# Side-chain substitutions in a minibinder against a dienelactone hydrolase domain protein

The starting design is a 71-residue minibinder that rests two helices against its target, a bacterial dienelactone hydrolase domain-containing protein. All structures and binding effects described here are computed, not measured.

Target sequence: MSAVDYTVDGKTYEGYYLRAKGKDVAPVVVIAHAWGGLGDNEIEKAERVANELGYAAFAMDVYGKGKRGTTVEENQALMNPLVEDRAELQKRLAGGLAAAKQQVGVDPKNAAAIGFCFGGLCVLDMARANMDVAGVASFHGLFSPADNIPSPKISAKVLMEHGWLDPMATPEDVMAITKEMGEAGADWQMHVHGQCQHAFTTKGANNHDMGTVYNADADRRSMESLKAFLAELF

Starting binder: SEELERELLKIAIKLSMFQYRFIKAVQRIRRAGESTPELEEKFKEMREIMKEAMEIIYELRKEAKKLRERE

Predicted complex (target, then binder):
């Protein structure tokens, strides 16, 4: 695993790259981080992608080099401006995708994106912008509508791993996102985990006031679904 | 105290979730093409109010932590 500096609009970002285990060239899975920024949870996901699923993994830095939060207030201050300005968010995501495609051991024609929490919103925006990815998978993602949708069509396949009890993505949000995906002509699927809240794939999550609670069965089930999804793409 | 720190954290969480709900509403209005210069000015005013509230809660939580560490 290696740190990768890249530039978007004159600003420096620092992603992490991990080659596919036992392969000279492989498709790349880019990983969008949760609202705290690129950290240990995203590194753990990148290691699973590379070591268990056999794809190259590139954990993107959506906030910028050195920008991380450790409190609710800090995380919100980092995330909310990007949720509010989707053109800026999409520019950063395209930069991260481009950086991933330039790494040694990556087949640049074959990319997918996965994301967790805020990162789920990120990868749905990559689909909305019709970026060059074969598919996106959103895990306990945020479904807020984008104020910037540069493409009327979504060509990527879309997987959404959703916790039914997630306070950040209500049943109304679910109906809205699925309607949006259908209107864009997306090949979408949603796997709903009936007793799960937000952050059900984040080991150690146990904050019932925020509704971020790890669920080992749903973590395993959603990873099994991801494996099948990626195999279909490549 | 622990209790004070926990209650202030709950408030911070609720304010964060409220801000996200507000952002979603603004995005829906803009996507529908229904925003106006007057609405955009009110959105900006609300964002500044919420930012100030979060900063105040952050300062209060730091003070509550100091009190807990003296217990």
């Amino acid at each position: 695993m290696s740190a990768v500096d890249y530039t978007v609009d004159g600003k420096t970002y620092e992603g992490y790259y991990l080659r596919a285990k036992g392969k000279d060239v492989a498709p790349v899975v880019v990983i969008a981080h949760a609202w705290g920024g690129l950290g240990d949870n995203e590194i753990e996901k990148a290691e699973r992608v590379a070591n268990e699923l056999g794809y190259a993994a590139f954990a993107m830095d959506v906030y910028g080099k050195g920008k991380r939060g450790t409190t609710v207030e800090e995380n919100q201050a980092l995330m909310n401006p990007l949720v509010e300005d989707r053109a800026e968010l999409q520019k950063r995501l395209a930069g991260g995708l481009a950086a991933a495609k330039q790494q040694v051991g990556v087949d640049p024609k074959n990319a997918a994106a996965i994301g967790f929490c805020f990162g789920g919103l990120c990868v749905l925006d990559m689909a909305r912008a019709n970026m060059d990815v074969a598919g996106v998978a959103s895990f306990h993602g945020l479904f807020s509508p984008a104020d910037n949708i540069p493409s009327p069509k979504i060509s990527a396949k879309v997987l959404m791993e959703h916790g039914w009890l997630d306070p950040m993505a209500t049943p109304e949000d679910v109906m809205a996102i699925t309607k949006e995906m259908g209107e864009a002509g997306a090949d979408w699927q949603m796997h709903v985990h009936g007793q799960c809240q937000h952050a059900f794939t984040t080991k150690g999550a146990n904050n019932h006031d925020m509704g971020t609670v790890y669920n080992a069965d749903a973590d395993r089930r959603s990873m099994e679904s991801l494996k099948a999804f990626l195999a279909e793409l490549f | 105290s622990e209790e004070l720190e926990r209650e202030l954290l709950k408030i911070a969480i609720k304010l964060s979730m409220f801000q996200y709900r507000f952002i979603k509403a603004v995005q829906r209005i803009r996507r529908a093409g229904e925003s106006t210069p007057e609405l955009e000015e009110k959105f900006k005013e609300m964002r500044e109010i919420m930012k100030e509230a979060m900063e105040i809660i952050y300062e209060l939580r730091k003070e509550a932590k100091k009190l807990r560490e003296r217990e």

The binder's first helix makes most of the contacts. Its Tyr20 lies against target Leu142, Ser144 and Met168, its Gln27 hydrogen-bonds to the target backbone, and its Lys24, Arg28 and Arg30 pair with acidic target residues. From the second helix, Met54, Tyr58 and Arg61 gather around target Glu73.

Each mutant is compared with its parent, the best design so far.

## Q19H

Problem: In which direction, if any, does Q19H move predicted binding?

Solution: There is no clear movement, and the parent stays. Gln19, on the first helix, hydrogen-bonds to target Gln76 and Asn80. Histidine keeps the bond to Asn80 but loses touch with Gln76, so that contact seems dispensable here.

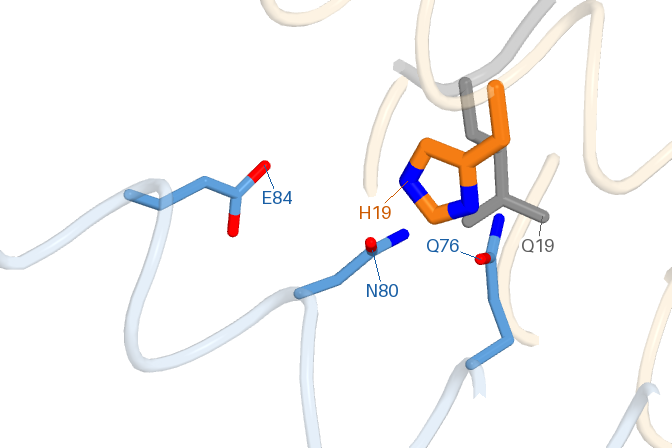
Q19H near target Gln76, Asn80 and Glu84, with the old side chain gray, the new one orange and target residues blue. In every panel, a dashed line is a polar contact in that particular model; the description keeps to bonds found in a majority of the models.

## Q27H

Problem: True or false: with Q27H, the binder is predicted to bind less well than the parent.

Solution: False; it is predicted to bind about as well, and the parent stays. Gln27 hydrogen-bonds to the backbone of target Val83, Glu84 and Asp147. Histidine bonds to the backbone of Glu84 and Pro145 instead, apparently an even trade.

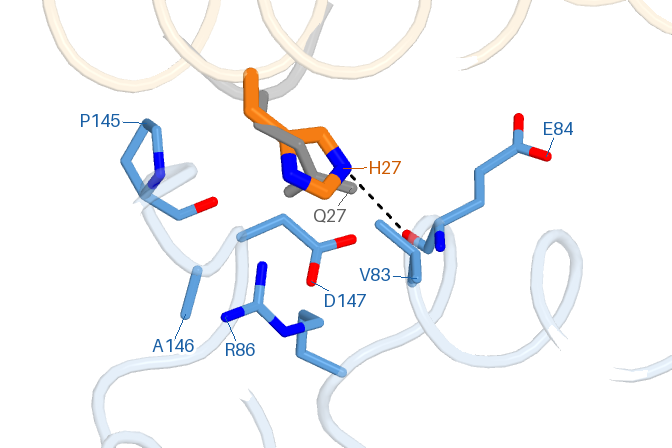
Q27H among target Val83, Glu84, Pro145 and Asp147.

## Q27N

Problem: Is the Q27N mutant expected to bind less or more avidly than the parent?

Solution: More avidly, by prediction, and it becomes the parent. Asparagine keeps glutamine's bonds to the backbone of target Val83 and Glu84 and exchanges the one to Asp147 for one to Pro145. Binder Arg30 gains a salt bridge with target Glu84, although binder Met17 loses its packing. The shorter amide may fit these backbone groups with less flexibility to give up.

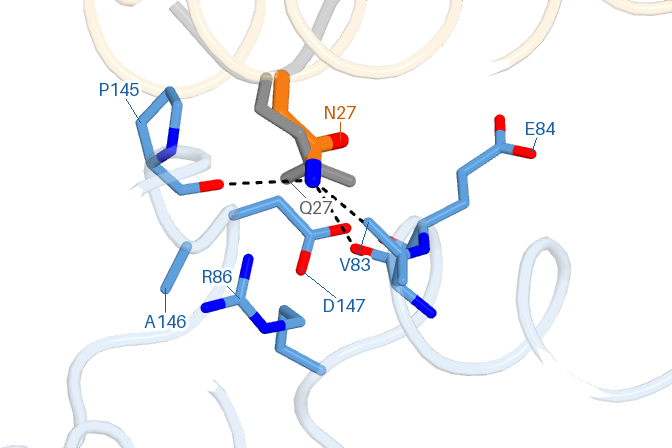
Q27N among target Val83, Glu84, Pro145 and Asp147.

## S16D and I57V

Problem: Do S16D and I57V leave the target more firmly bound in the model?

Solution: No, far less firmly in the model, and both are dropped. Binder Ser16 only grazes target Trp35, Val72 and Gln76, as Ile57 does target Glu73. The mutant cannot be placed reliably, so its contacts offer no explanation. Burying a charged aspartate could be costly, but neither substitution is tested alone.

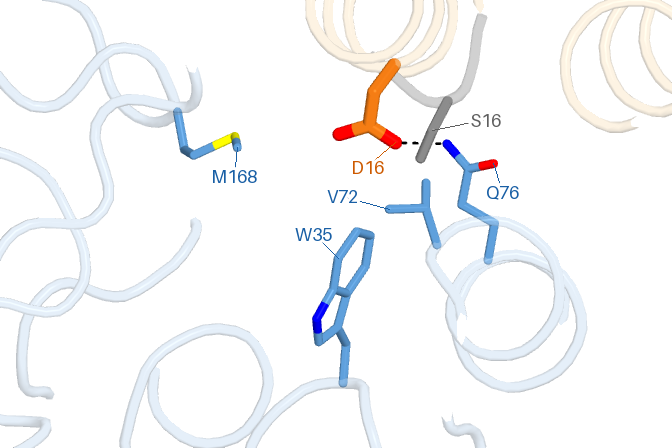
S16D near target Trp35, Val72, Gln76 and Met168.

## R47A and Y58F

Problem: Which way, if either, does predicted binding shift with R47A and Y58F?

Solution: Sharply downward, so the parent stays. On the second helix, Arg47 forms a salt bridge with target Glu84, and Tyr58 leans on target Glu73. Alanine cannot make that bridge, and phenylalanine removes a hydroxyl beside an acidic surface. Either could matter, but no dependable binding arrangement emerges to distinguish them.

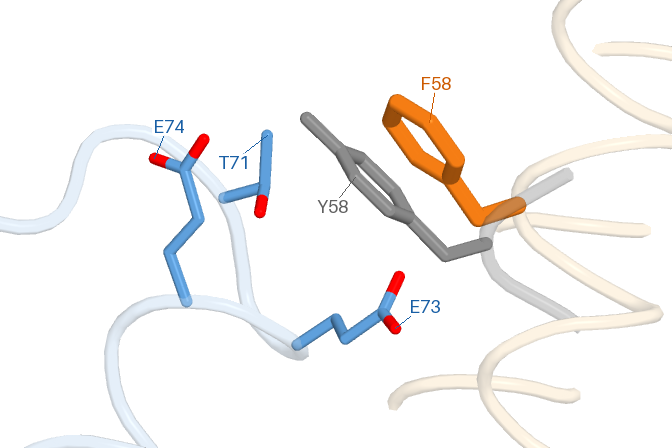
Y58F near target Thr71, Glu73 and Glu74.

## Y58R

Problem: True or false: Y58R weakens predicted binding.

Solution: False; the prediction is about level, and the parent stays. Arginine rests against target Glu73 as tyrosine does, forming no salt bridge despite its charge. The position evidently does not require an aromatic ring.

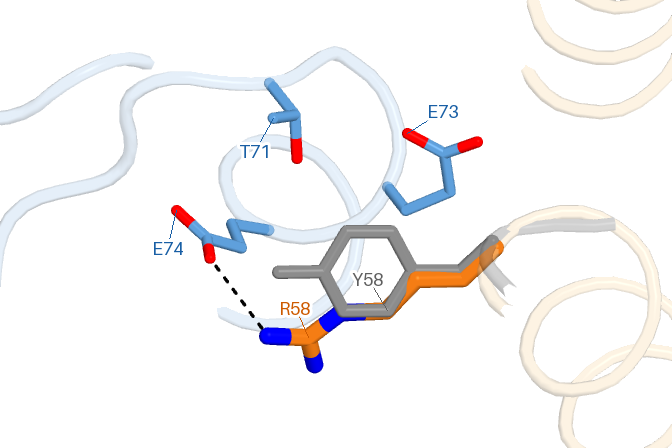
Y58R near target Thr71, Glu73 and Glu74.

## A12L and N27D

Problem: With A12L and N27D, is computed binding less or more avid?

Solution: Far less avid, as computed, and neither is kept. Leucine adds bulk where binder Ala12 skims target Val72 and Glu73. Aspartate removes the hydrogen-bond donor of Asn27 and brings negative charge near target Glu84 and Asp147. That is a plausible cause, but the mutant's placement is uncertain and leucine may contribute.

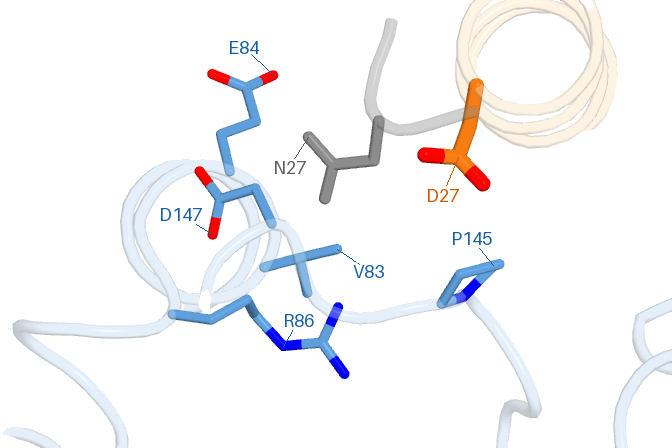
N27D among target Val83, Glu84, Pro145 and Asp147.

## R61Y

Problem: Is R61Y predicted to give a firmer hold on the target?

Solution: No, the predicted hold is looser, and the parent stays. Arg61, on the second helix, forms a salt bridge with target Glu73, whereas tyrosine finds no lasting partner. Binder Glu55 also ends up near Glu73, pairing like charges. This single substitution suggests that the salt bridge matters.

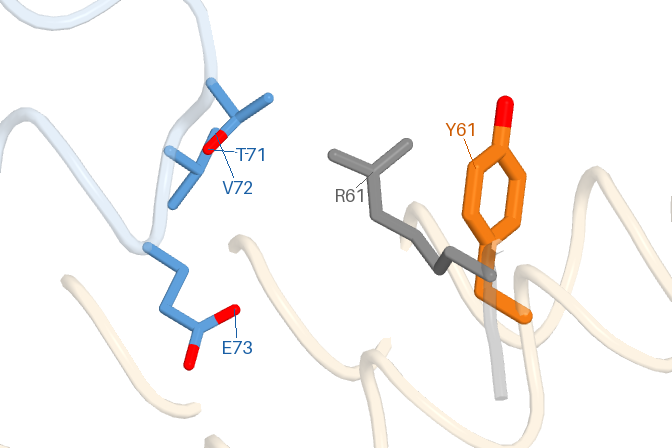
R61Y near target Thr71, Val72 and Glu73.

## A12I and I57Y

Problem: Give the direction of any change in predicted binding with A12I and I57Y.

Solution: Steeply downward, so both are dropped. Ile12 packs against target Val72, which alanine only brushes, while Tyr57 makes no consistent target contact. Salt bridges from binder Arg28 to target Asp173 and from binder Arg61 to target Glu73 disappear. The added bulk may shift the helices, at a cost that new contacts do not repay.

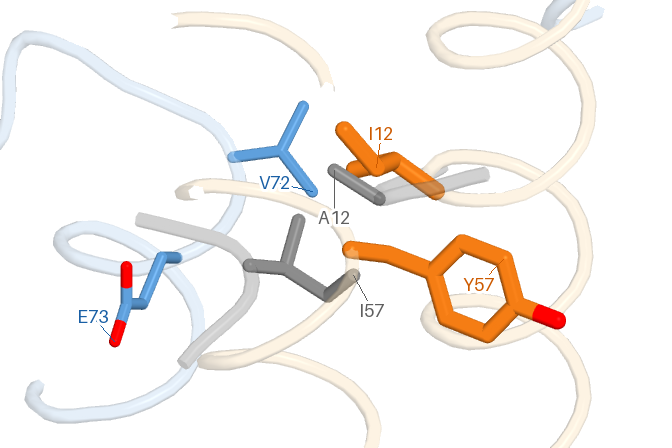
A12I and I57Y near target Val72 and Glu73.

## R31E and R61S

Problem: True or false: with R31E and R61S, the binder is expected to bind less well.

Solution: True; it is expected to bind far less well, and the parent stays. Binder Arg31 lies against target Ile149, and glutamate reverses its charge. Serine cannot replace the bridge from Arg61 to target Glu73. That loss fits the R61Y result, but the mutant has no trustworthy placement and the two effects cannot be separated.

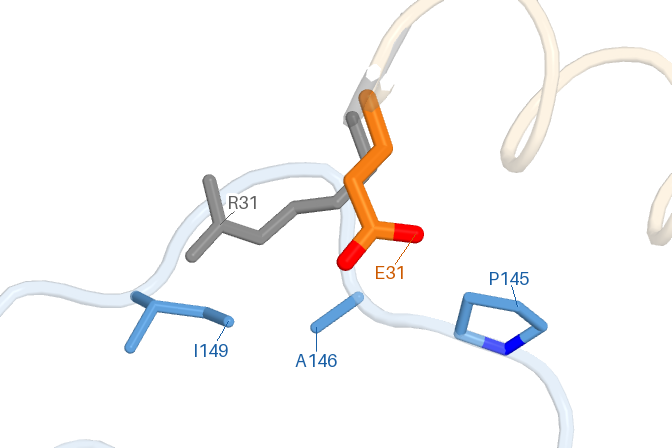
R31E near target Pro145, Ala146 and Ile149.

## Q19M and R28Y

Problem: Do Q19M and R28Y make modelled binding less or more avid?

Solution: More avid in the model, and both pass into the new parent. Met19 lies against target Gln76 without glutamine's hydrogen bond. Tyr28 keeps arginine's packing against target Pro145, adds Ala176, and replaces the salt bridge to Asp173 with a hydrogen bond. Binder Met17 and Tyr20 also regain contact with target Met168. Broader nonpolar contact may explain the gain, though neither substitution can claim it alone.

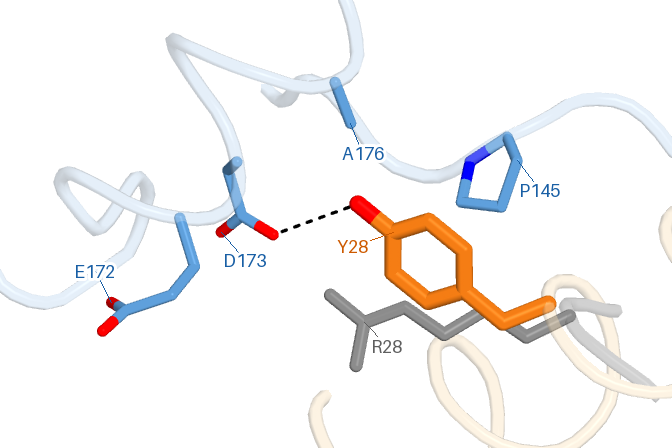
R28Y near target Pro145, Glu172, Asp173 and Ala176.

## K24T and Y58R

Problem: Do K24T and Y58R together leave the target more firmly bound, by prediction?

Solution: Yes, predicted binding is firmer, and this mutant becomes the parent. Thr24 gives up lysine's salt bridge to target Asp173 but hydrogen-bonds to target Ser144. Binder Arg21 takes over the bridge, and binder Tyr20 bonds to the Ser144 backbone. Arg58 rests on target Glu73, as tyrosine does. Since Y58R alone is neutral in an earlier parent, threonine is the likelier contributor, though it is not tested separately.

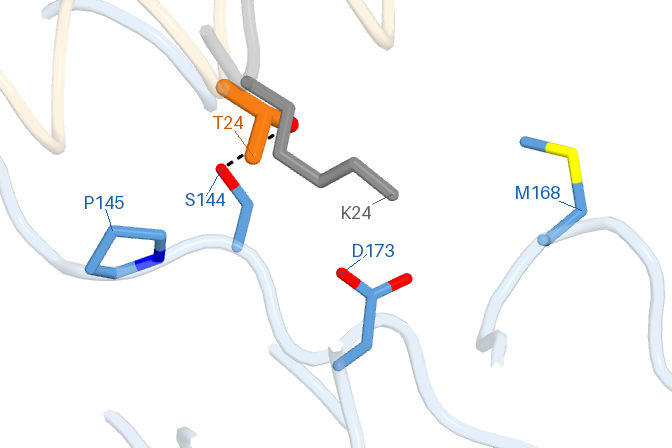
K24T near target Ser144, Pro145, Met168 and Asp173.

## M17W and Y20W

Problem: In which direction, if any, do M17W and Y20W move computed binding?

Solution: Far downward, so the parent stays. Trp17 keeps methionine's contacts with target Pro167 and Met168 and adds Met210. Trp20 still touches target Leu142 and Ser144, but loses tyrosine's packing against Val83 and Met168 and its bond to the Ser144 backbone. Two bulky rings on neighboring helical turns may be more than this surface can accommodate.

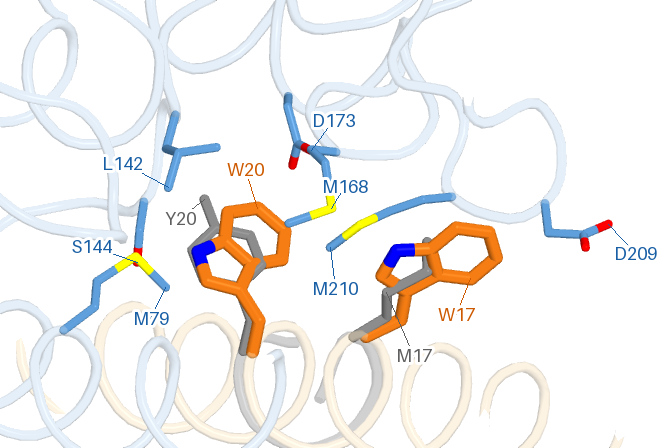
M17W and Y20W near target Leu142, Ser144, Met168 and Met210.

## T24L and I57R

Problem: True or false: T24L and I57R lower predicted binding.

Solution: True, and by a large margin in the prediction, so neither is kept. Leu24 touches target Ser144 and Pro145 but cannot make threonine's hydrogen bond. Arg57 reaches beyond isoleucine to form a salt bridge with target Glu73, while binder Arg61 loses its own and binder Met54 leaves target Gln76. The new bridge thus seems to displace an existing one, although the decline could come from either substitution.

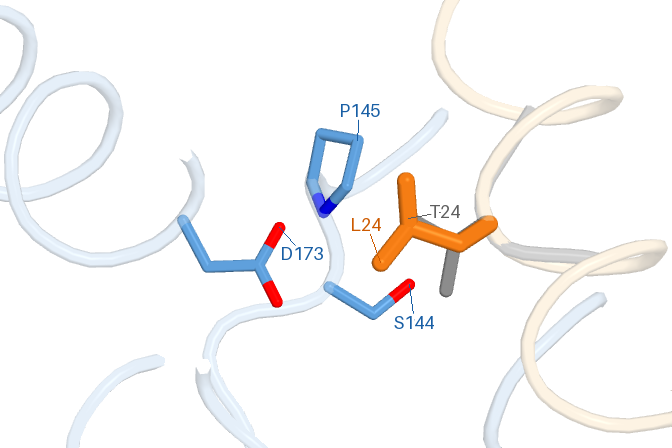
T24L near target Ser144, Pro145 and Asp173.

## Y20R and R30K

Problem: Is the mutant with Y20R and R30K expected to bind less or more avidly?

Solution: Less avidly, by prediction, and the parent stays. Arg20 retains only target Leu142 from tyrosine's contacts. Lys30 still touches target Asp147 but lacks arginine's salt bridges to it and to Glu84. A charge probably suits the largely nonpolar site at position 20 poorly, but the lost bridges could matter as much.

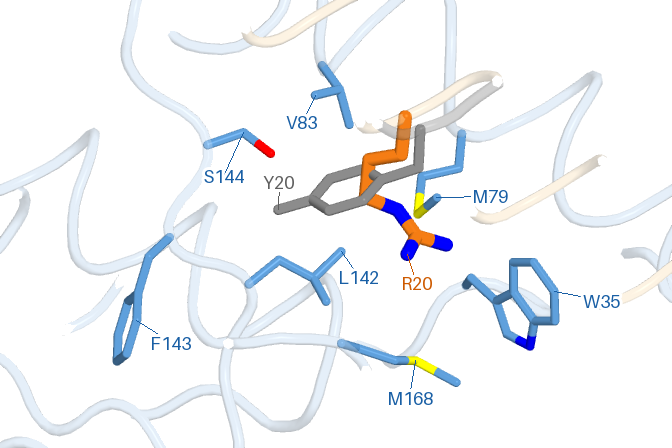
Y20R among target Val83, Leu142, Ser144 and Met168.

## R31S

Problem: Does R31S leave the target more firmly bound in the model?

Solution: No, about as firmly in the model, and the parent stays. Arg31 packs against target Ile149 and pairs with target Glu180, but also sits near the positive target Arg128. Serine gives all this up and merely skims target Pro145 and Ala146. The lost attraction and the relieved repulsion may roughly cancel.

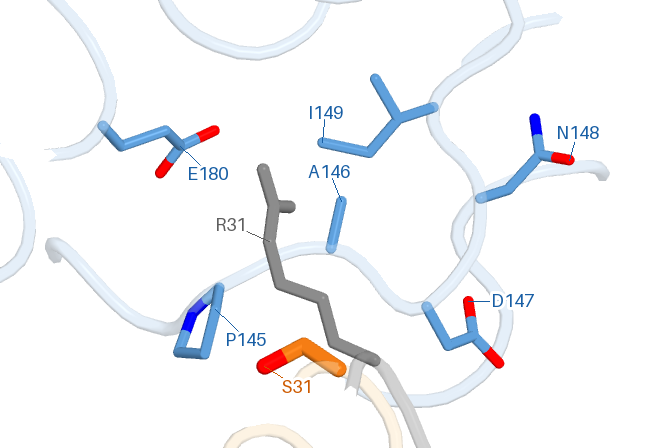
R31S near target Pro145, Ala146, Ile149 and Glu180.

## Y28F

Problem: Which way, if either, does Y28F shift predicted binding?

Solution: Neither way to any clear degree, so tyrosine stays. Both rings cover target Pro145 and Ala176, and in this parent Tyr28 no longer hydrogen-bonds to target Asp173. The ring appears to do the work without the hydroxyl.

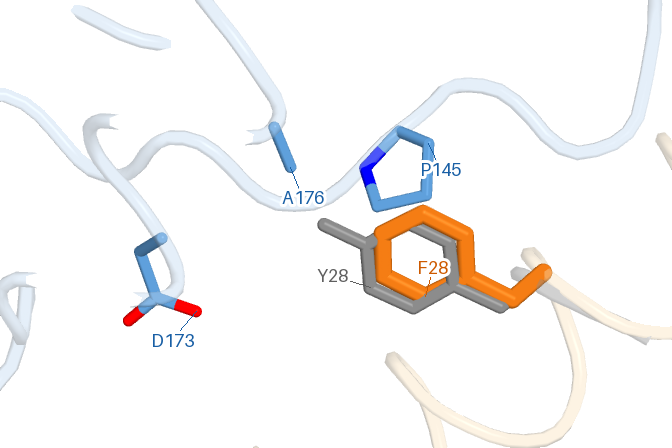
Y28F near target Pro145, Asp173 and Ala176.

## M19K and Y28E

Problem: True or false: with M19K and Y28E, the binder is predicted to bind less well.

Solution: True; predicted binding weakens, and both are dropped. Lys19 keeps methionine's packing against target Gln76 and adds a hydrogen bond. Glu28 still touches target Pro145 but loses Ala176, and puts an acid near target Asp173. Losing the ring is a plausible cause, though lysine's share is unknown.

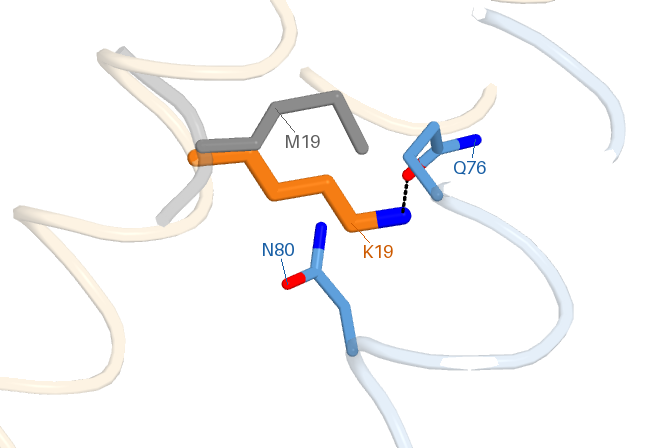
M19K near target Gln76 and Asn80.

## The resulting design

The best design carries Q19M, K24T, Q27N, R28Y and Y58R. It is predicted to bind far better than the starting design, and its interface is modelled with confidence.

Final binder: SEELERELLKIAIKLSMFMYRFITAVNYIRRAGESTPELEEKFKEMREIMKEAMEIIRELRKEAKKLRERE

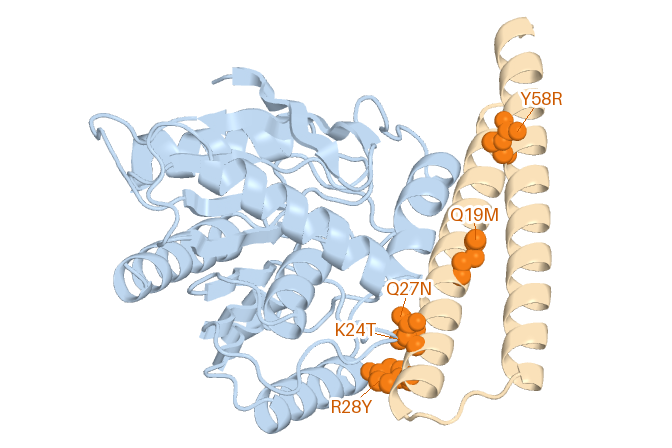
The whole final complex, with the target pale blue, the binder pale orange and side chains that differ from the start as orange spheres.

## What this target wants from a binder

The predictions favor a first helix that combines nonpolar packing with short polar side chains. Binder Tyr20 sits centrally against target Val83, Leu142, Ser144 and Met168, flanked by Met17 and Ile23. Position 27 does best with asparagine, which bonds to the target backbone. Threonine at 24 bonds to target Ser144, and either tyrosine or phenylalanine at 28 covers target Pro145 and Ala176. Methionine serves at 19, though the evidence for it, as for threonine and the ring, comes from paired substitutions.

Around this core, the predictions favor arginines facing the target's acids: binder Arg21 with Asp173, Arg30 with Glu84 and Asp147, Arg47 with Glu84, and Arg61 with Glu73. The last has the most direct support. Binder positions 31 and 58 are more tolerant.

The predictions disfavor losing Arg61. With the caution due to substitutions tested only in pairs, they also disfavor acids at binder positions 16, 27 and 28, extra bulk at 12 and 57, leucine at 24, tryptophans at 17 and 20 together, and arginine in place of Tyr20.